# Mutating a nanobody against eukaryotic translation initiation factor 5A

The target was eukaryotic translation initiation factor 5A from Branchiostoma floridae, with this sequence: MADALYLILTLTLLRSTYGEFESTNEAGAKCTYPMQASRLRQNDHVMLKGRPCKIVEIGSVAEEKHGHSKVTIVGVDIFTGQKYEEVVPSTHICDAPHVSRKVYPVMGVSDGVLETMDDEGRLRRDWKLPEGDLGKEIQTRVDRGDVNFLVTALSACGEEKVVGTKEYNYY

The starting nanobody, numbered sequentially along its chain, was: QVQLQESGGGLVQPGGSLRLSCAASGSVFGILNQGWYRQPPGKQREWVATITRNGRAYYADSVKGRFAISRDNAKNTVYLQMNDLKPEDTAVYYCNALMGWASSWGQGTQVTVSS

Backbone model:
């Protein structure tokens, strides 16, 4: 009983000490899967300039010499919002990130740090409040005593960010 | 799943006190937040107080300083101490428990504040 609780607290502490997990072992850790550029579509995810991006625009251009087509990819970094553009041969093998979304119950906010509970029942203090309107919304709700909501966290390649809120079903 | 049973309601004069209890049974390890809501006569159910799994308490502005929520983990029971009661506190009080994205409700206990 106590050993499981200790392990949960230890894992939480390690996460908070090192921030967002980044891959530090390239040999066996794969956060992406291969995807040929010609198979990418708008709203897919692809690594651009080392960043996990959501494709907002994709198109083909014919190469004047030899008839090989190229794919122009415009993507937005799913964490920072920065736009990136690359042009690659249609046969190029891109890296596509595994992207996940999870919801977490809010437990409160303390010193600008969001407190949540994970799927394993562990208290988490890994995230500061998001910048901008979302963080202000969360802080305002908590300041008024409304902690009865969920946050949505987006994860890819060792990074995590709170990207939204979600309401409980009270039926 | 989780079953909730309220108790402690009744008739009290203005300025009086009551303590409500909410006993939880069943799969109680999944409970995250617990709290109290109330439904005044002819009005919609409104939030009163919440205690989180990590022990923090939150209150609606209308009850701050008069009500106190607490939890006894050994008894799986949440309490609402209501002091300085006013006629506008008259309502059916419901206990609530949040478990992930869903919730459980009790059946309600009547509190009436009247001279």
């Amino acid at each position: 009983m106590a050993d499981a609780l200790y392990l949960i607290l230890t894992l939480t502490l390690l996460r908070s000490t090192y921030g967002e997990f980044e891959s530090t072992n390239e040999a066996g850790a794969k956060c992406t899967y291969p995807m040929q550029a010609s198979r990418l579509r708008q709203n897919d995810h692809v690594m651009l300039k080392g960043r996990p991006c959501k494709i907002v625009e994709i198109g083909s251009v014919a190469e004047e010499k030899h008839g090989h087509s190229k794919v122009t990819i415009v993507g937005v970094d799913i964490f920072t919002g920065q736009k990136y553009e690359e042009v690659v041969p249609s046969t190029h093998i891109c890296d596509a990130p595994h992207v996940s979304r999870k919801v977490y119950p809010v437990m409160g906010v303390s010193d600008g740090v969001l407190e949540t509970m994970d799927d394993e029942g562990r208290l988490r203090r890994d995230w500061k409040l998001p910048e901008g309107d979302l963080g202000k919304e969360i802080q305002t709700r908590v300041d008024r005593g409304d902690v009865n909501f969920l946050v949505t966290a987006l994860s890819a390649c060792g990074e995590e960010k709170v990207v939204g809120t979600k309401e409980y079903n009270y039926y | 799943q989780v079953q909730l049973q309220e108790s402690g309601g009744g008739l009290v004069q203005p300025g009086g006190s009551l303590r409500l209890s909410c006993a939880a049974s069943g799969s109680v390890f999944g409970i995250l937040n617990q709290g109290w809501y109330r439904q005044p006569p002819g009005k919609q159910r409104e939030w009163v107080a919440t205690i989180t799994r990590n022990g923090r308490a939150y209150y609606a502005d209308s009850v701050k300083g008069r009500f106190a929520i607490s939890r006894d983990n050994a008894k799986n029971t949440v309490y609402l101490q209501m002091n300085d009661l006013k006629p506008e506190d008259t309502a059916v009080y419901y206990c609530n428990a949040l478990m992930g994205w869903a919730s459980s409700w009790g059946q309600g206990t009547q509190v009436t504040v009247s001279s």

All structures and binding effects described here were computed, not measured, so however plausible, they remain predictions.

## Round 1: T52V

The starting nanobody served as the template, the best design so far. T52V replaced a hydroxyl with a methyl group in CDR2, where the threonine had no assignable contacts because the template could not be placed reliably on the target. The predicted effect was negative. The mutant's position was just as uncertain, leaving no structural explanation.

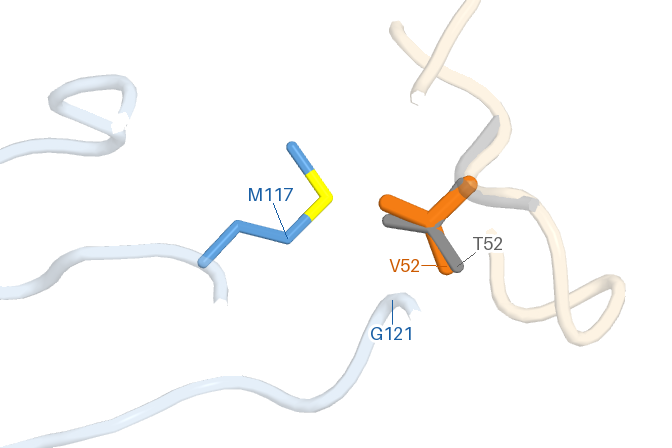
T52V near target M117 and G121, with the old binder overlaid on the new pose, the old side chain gray, the new one orange and target residues blue. In every panel, a dashed line is a polar contact in that particular model; only those that persist from model to model count as bonds in the text.

## Round 2: Y58S

Y58S reduced a CDR2 aromatic ring, also without known partners, to a small polar side chain. Computed binding went down. No dependable binding mode emerged, so the loss could not be traced to any contact.

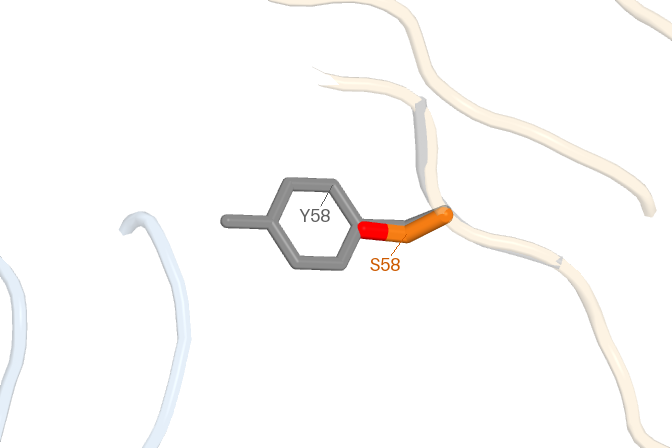
Y58S, with the old binder overlaid on the new pose and no target residue near enough to draw.

## Round 3: T50A

T50A removed the hydroxyl and a methyl group from another CDR2 threonine whose contacts were unknown. This mutation was predicted to be harmful. The complex remained too uncertain to show why, and the starting sequence stayed as the template.

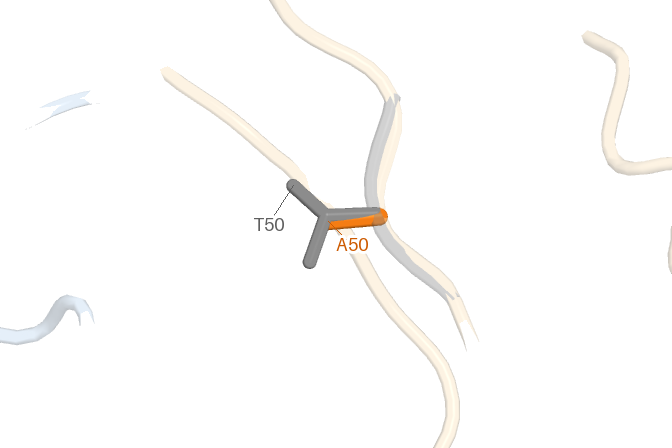
T50A, with the old binder overlaid on the new pose and no target residue within drawing range.

## Round 4: N54I

In CDR2, N54I exchanged a polar amide with no established partners for a branched hydrocarbon. The predicted effect was positive, and the mutant became the template. The nanobody now took up a defined position, with I54 against target M107, E115 and L123. The methionine and leucine offered a nonpolar patch, which probably suited isoleucine better than asparagine, a side chain that is costly to remove from water.

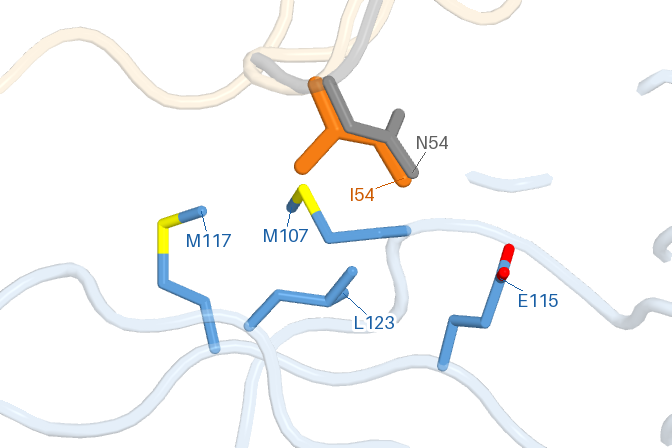
N54I beside target M107, E115, M117 and L123.

## Round 5: Y58L

In the new template, the nanobody's Y58 lay against target V142, G145 and V147. Y58L kept a hydrophobic side chain there but removed the ring and its hydroxyl. Computed binding went down sharply. The mutant could no longer be placed with confidence, suggesting that this surface needed the shape or reach of tyrosine as well as nonpolar character.

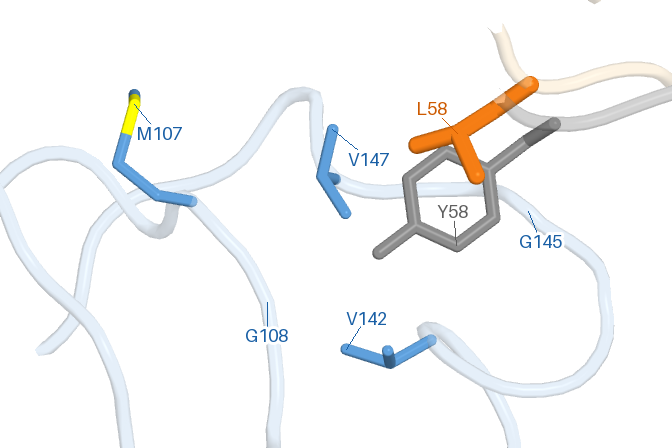
Y58L with target M107, G108, V142, G145 and V147.

## Round 6: N33K

N33K put a long, positively charged side chain in CDR1, where the asparagine had formed a hydrogen bond with target N148. It was predicted to be harmful.

K33 touched target V147 and hydrogen-bonded to Y168 and the backbones of V106, V147 and F149. The nanobody shifted, gaining hydrogen bonds through its Y37, T50 and G100. However, its T52 and I54 left target M107, and its Y58 left target V142. The added polar contacts apparently did not repay the lost packing and the cost of partly burying a charge.

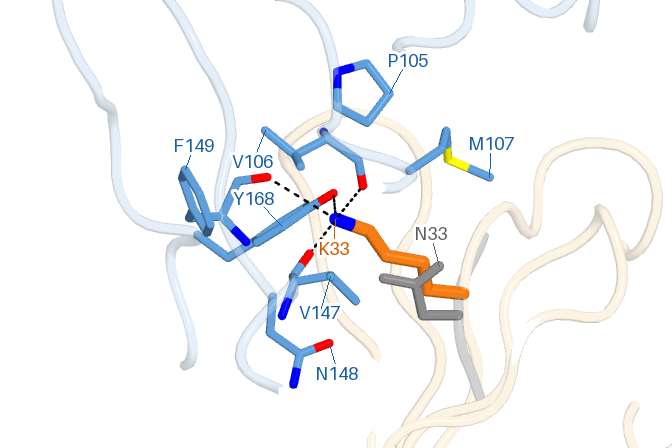
N33K among target V106, V147, N148, F149 and Y168.

## Round 7: I54R

The nanobody's I54, which rested on target M107, E115 and L123, was mutated to arginine. The predicted effect was strongly negative. Although arginine could in principle have paired with E115, the complex lost its well-defined arrangement. As with asparagine, a polar side chain seemed a poor substitute for isoleucine on this largely nonpolar patch.

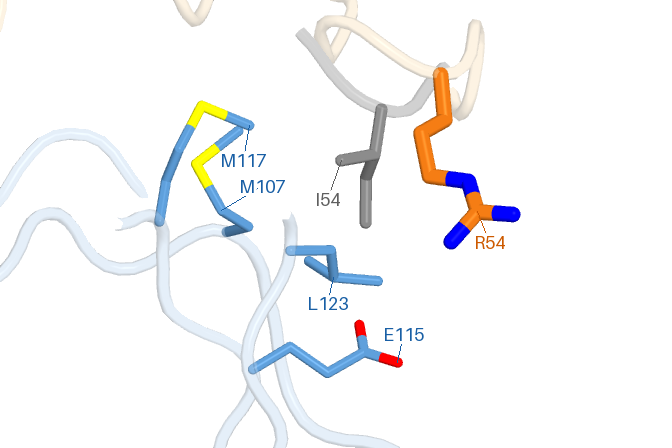
I54R near target M107, E115, M117 and L123.

## Round 8: T52K

T52K lengthened and charged a CDR2 side chain that had been in contact with target M107. Computed binding went down, and the template was retained. No reliable model of the mutant complex was obtained, but lysine may have been too long or too polar to sit against the methionine.

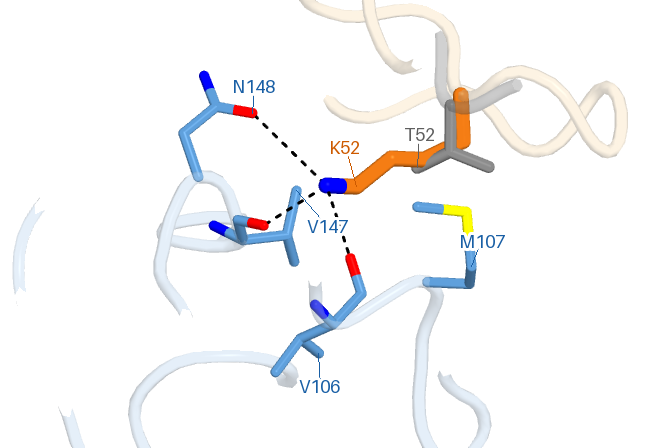
T52K with target V106, M107, V147 and N148.

## Round 9: G100E and W101G

Two CDR3 mutations were made together. G100E added an acid where glycine had grazed target Y168, and W101G removed a large ring that had only brushed target N169 and Y170. The pair was predicted to be harmful.

The nanobody moved, with G101 keeping a faint contact with target N169 and E100 lying close to target D119. Repulsion between the acids was a plausible cause, but it could not be separated from the loss of the tryptophan or the added flexibility of the loop.

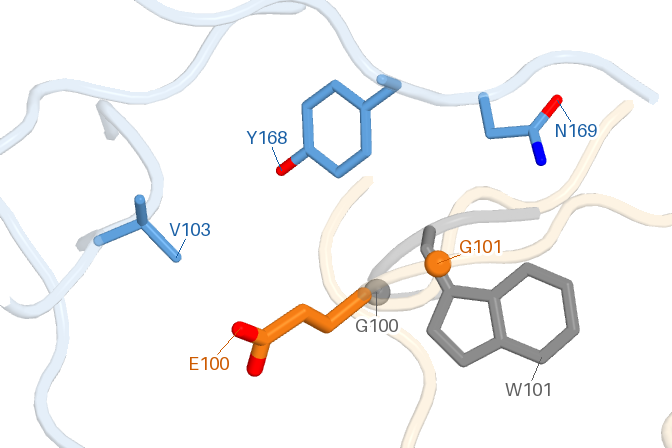
G100E and W101G near target V103, Y168 and N169.

## Round 10: L32D and T52V

L32D placed an acid in CDR1, where leucine had contacted target P105 and Y168. It was combined with T52V, at the position facing target M107. Computed binding went up, and both mutations entered the template.

D32 still touched target P105, and V52 lay against target M107. The pose shifted, and the nanobody's Y58 left target V142 but hydrogen-bonded to the M107 backbone. Its N33 gained a hydrogen bond to the target's V147 backbone, and its T50 gained one to N148. A shorter residue at 32 may have allowed this reseating, and valine plausibly suited the methionine. Neither mutation could be credited alone, especially as T52V had been unfavorable in the starting sequence.

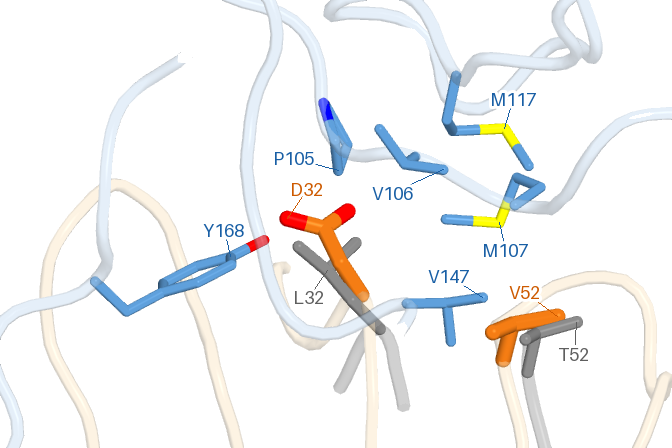
L32D and T52V with target P105, V106, M107, M117, V147 and Y168.

## Round 11: G100V

G100V added a small branched side chain in CDR3, where glycine lay at the edge of contact with target L150 and Y168. The mutation was predicted to be helpful and was carried forward.

V100 only lightly touched target V103, L150 and Y168. Elsewhere, the nanobody's D32 gained packing and a hydrogen bond with target Y168, and its Y37 met target Y170. Its W101 left target K166, and both W101 and S103 lost backbone hydrogen bonds with target N169. With so little direct contact, valine may have acted by restricting the loop's shape while suiting its nonpolar surroundings.

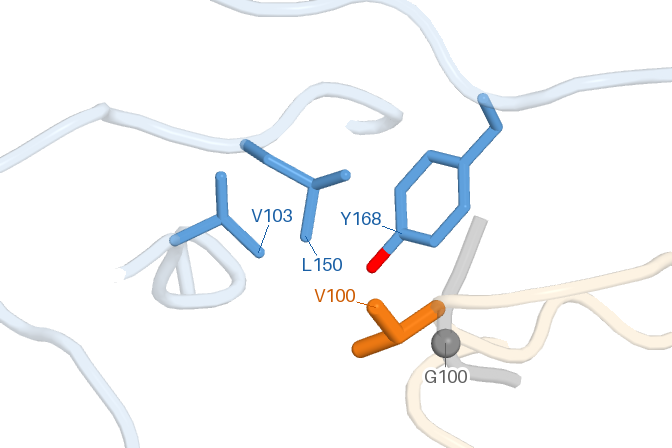
G100V beside target V103, L150 and Y168.

## Round 12: Y58Q

The nanobody's Y58 now covered target G145 and V147 and hydrogen-bonded to the M107 backbone. Y58Q replaced it with a flexible amide. The mutation was predicted to be very harmful. Q58 still touched G145 and V147, but the backbone hydrogen bond disappeared. Glutamine probably lacked the reach and flat surface of tyrosine, as did serine and leucine.

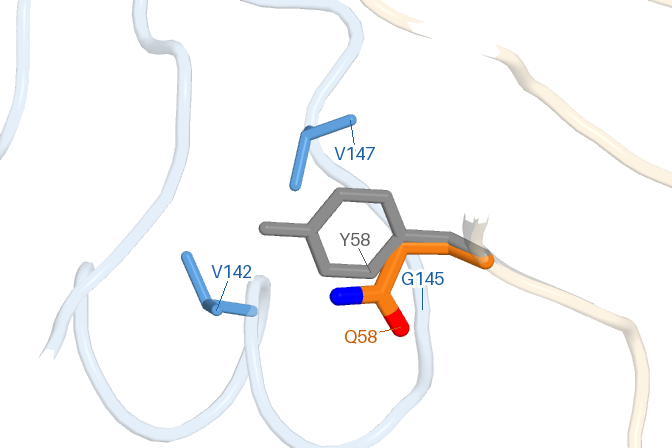
Y58Q near target V142, G145 and V147, with the old binder overlaid on the new pose.

## Round 13: D32A

D32A trimmed to a methyl group the CDR1 aspartate that had touched target P105 and Y168 and hydrogen-bonded to the latter. The predicted effect was positive, making this mutant the template.

A32 sat against target P105 and M117. The nanobody's F29 reached target E120 and its V100 reached P105, although its Y37 lost packing against target Y170. Removing a charge from beside proline and methionine, and letting neighboring residues approach, probably outweighed the lost hydrogen bond.

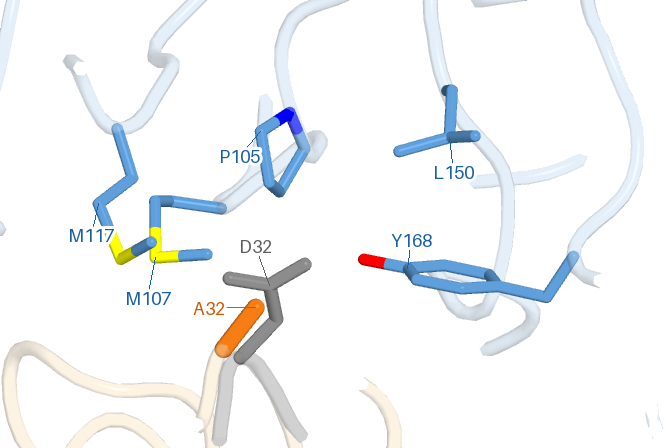
D32A among target P105, M107, M117, L150 and Y168.

## Round 14: S103H

In CDR3, S103 touched target Y170 and hydrogen-bonded to the backbones of N169 and Y170. When S103H put a ring in its place, computed binding went down.

H103 contacted both target residues but kept only the hydrogen bond to N169. The nanobody's W105 also lost its bond to the Y170 backbone. Despite new contacts from nanobody N33, M99 and V100, the larger side chain seemed to disturb the grip on the target's C-terminal tail.

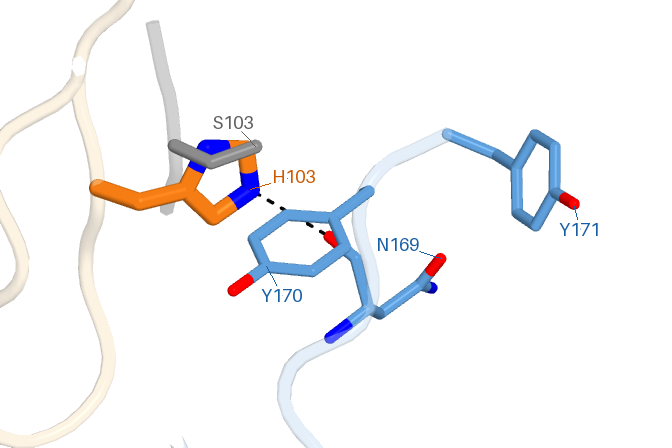
S103H alongside target N169, Y170 and Y171.

## Round 15: G30S and A32L

Both mutations enlarged CDR1 residues. G30S altered a glycine that skimmed target M117, and A32L restored leucine where alanine had met target P105 and M117. Their joint predicted effect was negative.

S30 found no stable partner, while L32 touched target P105 and Y168. The backbones of nanobody M99 and A102 gained hydrogen bonds to target Y170, but Y37 lost its own. The nanobody's F29 left target E120, and its N33 lost the bond to the target's V147 backbone. Extra bulk may have displaced the loop, though either mutation could have been responsible.

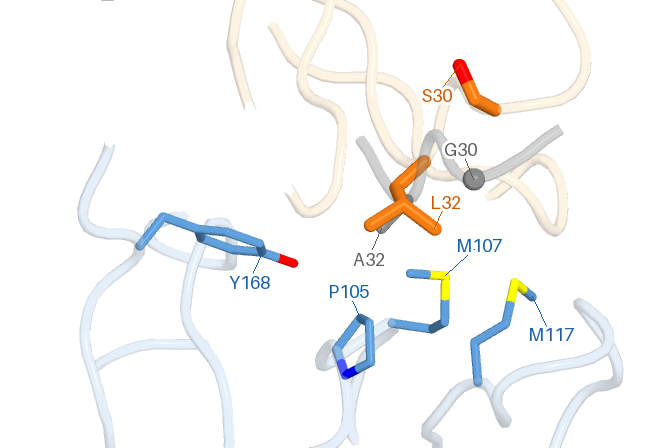
G30S and A32L with target P105, M107, M117 and Y168.

## Round 16: L98F

L98F introduced an aromatic ring in CDR3, where leucine had nestled against target N148, Y168 and Y170. The predicted effect was negative and large.

F98 contacted target N148, F149, L150 and Y168, but no longer Y170. The nanobody's V100 backbone gained a hydrogen bond to target Y168. Meanwhile, its Y37, T50 and S103 lost theirs to target Y170, N148 and the N169 backbone, respectively. The rigid ring was probably too large for this site and upset the surrounding polar contacts.

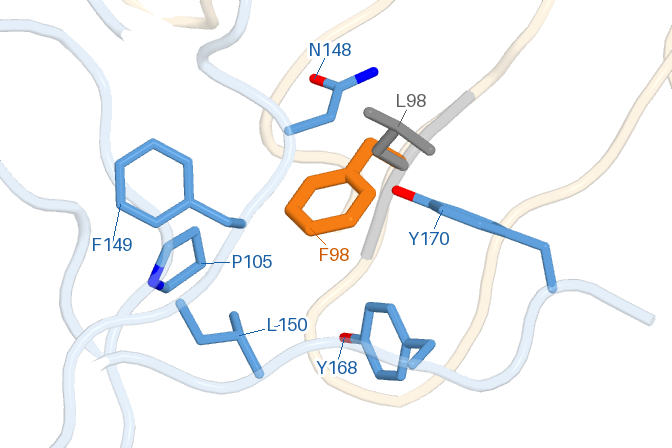
L98F among target N148, F149, L150, Y168 and Y170, with the old binder overlaid on the new pose.

## Round 17: Y58W

Y58W enlarged the CDR2 ring that lay over target G145 and V147 and hydrogen-bonded to the M107 backbone. It was predicted to be harmful.

W58 kept the packing but bonded to the backbone of target V142 instead. The nanobody's T50 gained contact with target V147, while its Y37 lost the hydrogen bond to target Y170. An aromatic ring thus seemed insufficient without tyrosine's particular geometry.

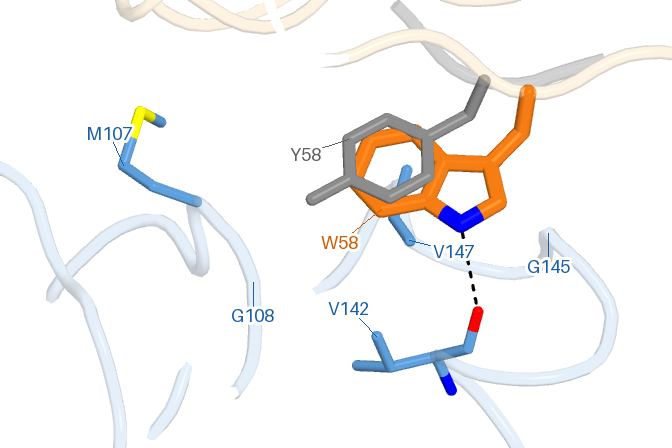
Y58W with target M107, G108, V142, G145 and V147.

## The final design

The best design was the template from round 13, which differed from the start by L32A, T52V, N54I and G100V. Its computed binding was far stronger, and its interface was modelled with confidence.

Its sequence was: QVQLQESGGGLVQPGGSLRLSCAASGSVFGIANQGWYRQPPGKQREWVATIVRIGRAYYADSVKGRFAISRDNAKNTVYLQMNDLKPEDTAVYYCNALMVWASSWGQGTQVTVSS

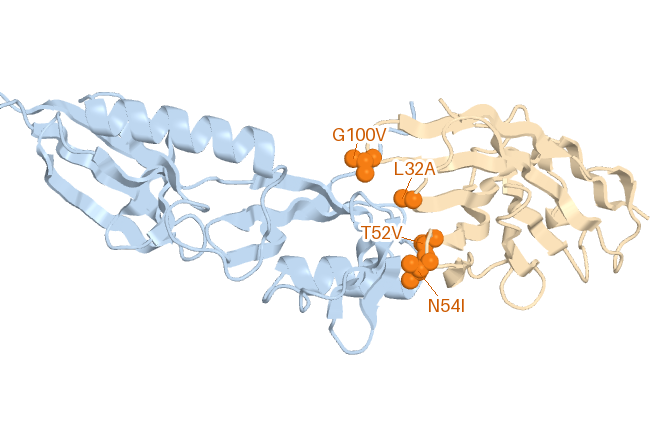
The final complex, with the target pale blue, the nanobody pale orange and the side chains that differ from the start as orange spheres.

## What the predictions favored

The predictions favored nonpolar cover for the target patch formed by M107, M117 and L123. The nanobody supplied it chiefly through I54, which first gave a defined pose, along with V52 and R53, while its R56 formed a salt bridge with neighboring target E115. At target P105, the preferred nanobody residues were small and uncharged: alanine at 32 and valine at 100.

Tyrosine at nanobody position 58 outperformed every replacement tried, covering target G145 and V147 while bonding to the M107 backbone. Compact polar side chains at nanobody positions 33 and 50 hydrogen-bonded to target N148. The target's tail, Y168 to Y170, was held by leucine at 98 and serine at 103, supported by framework Y37 and W105.

The predictions disfavored long, positively charged side chains at nanobody positions 33, 52 and 54, and larger rings at 58, 98 and 103. Less certainly, because those mutations came in pairs, they also argued against an acid at 100 and added bulk at 30 and 32.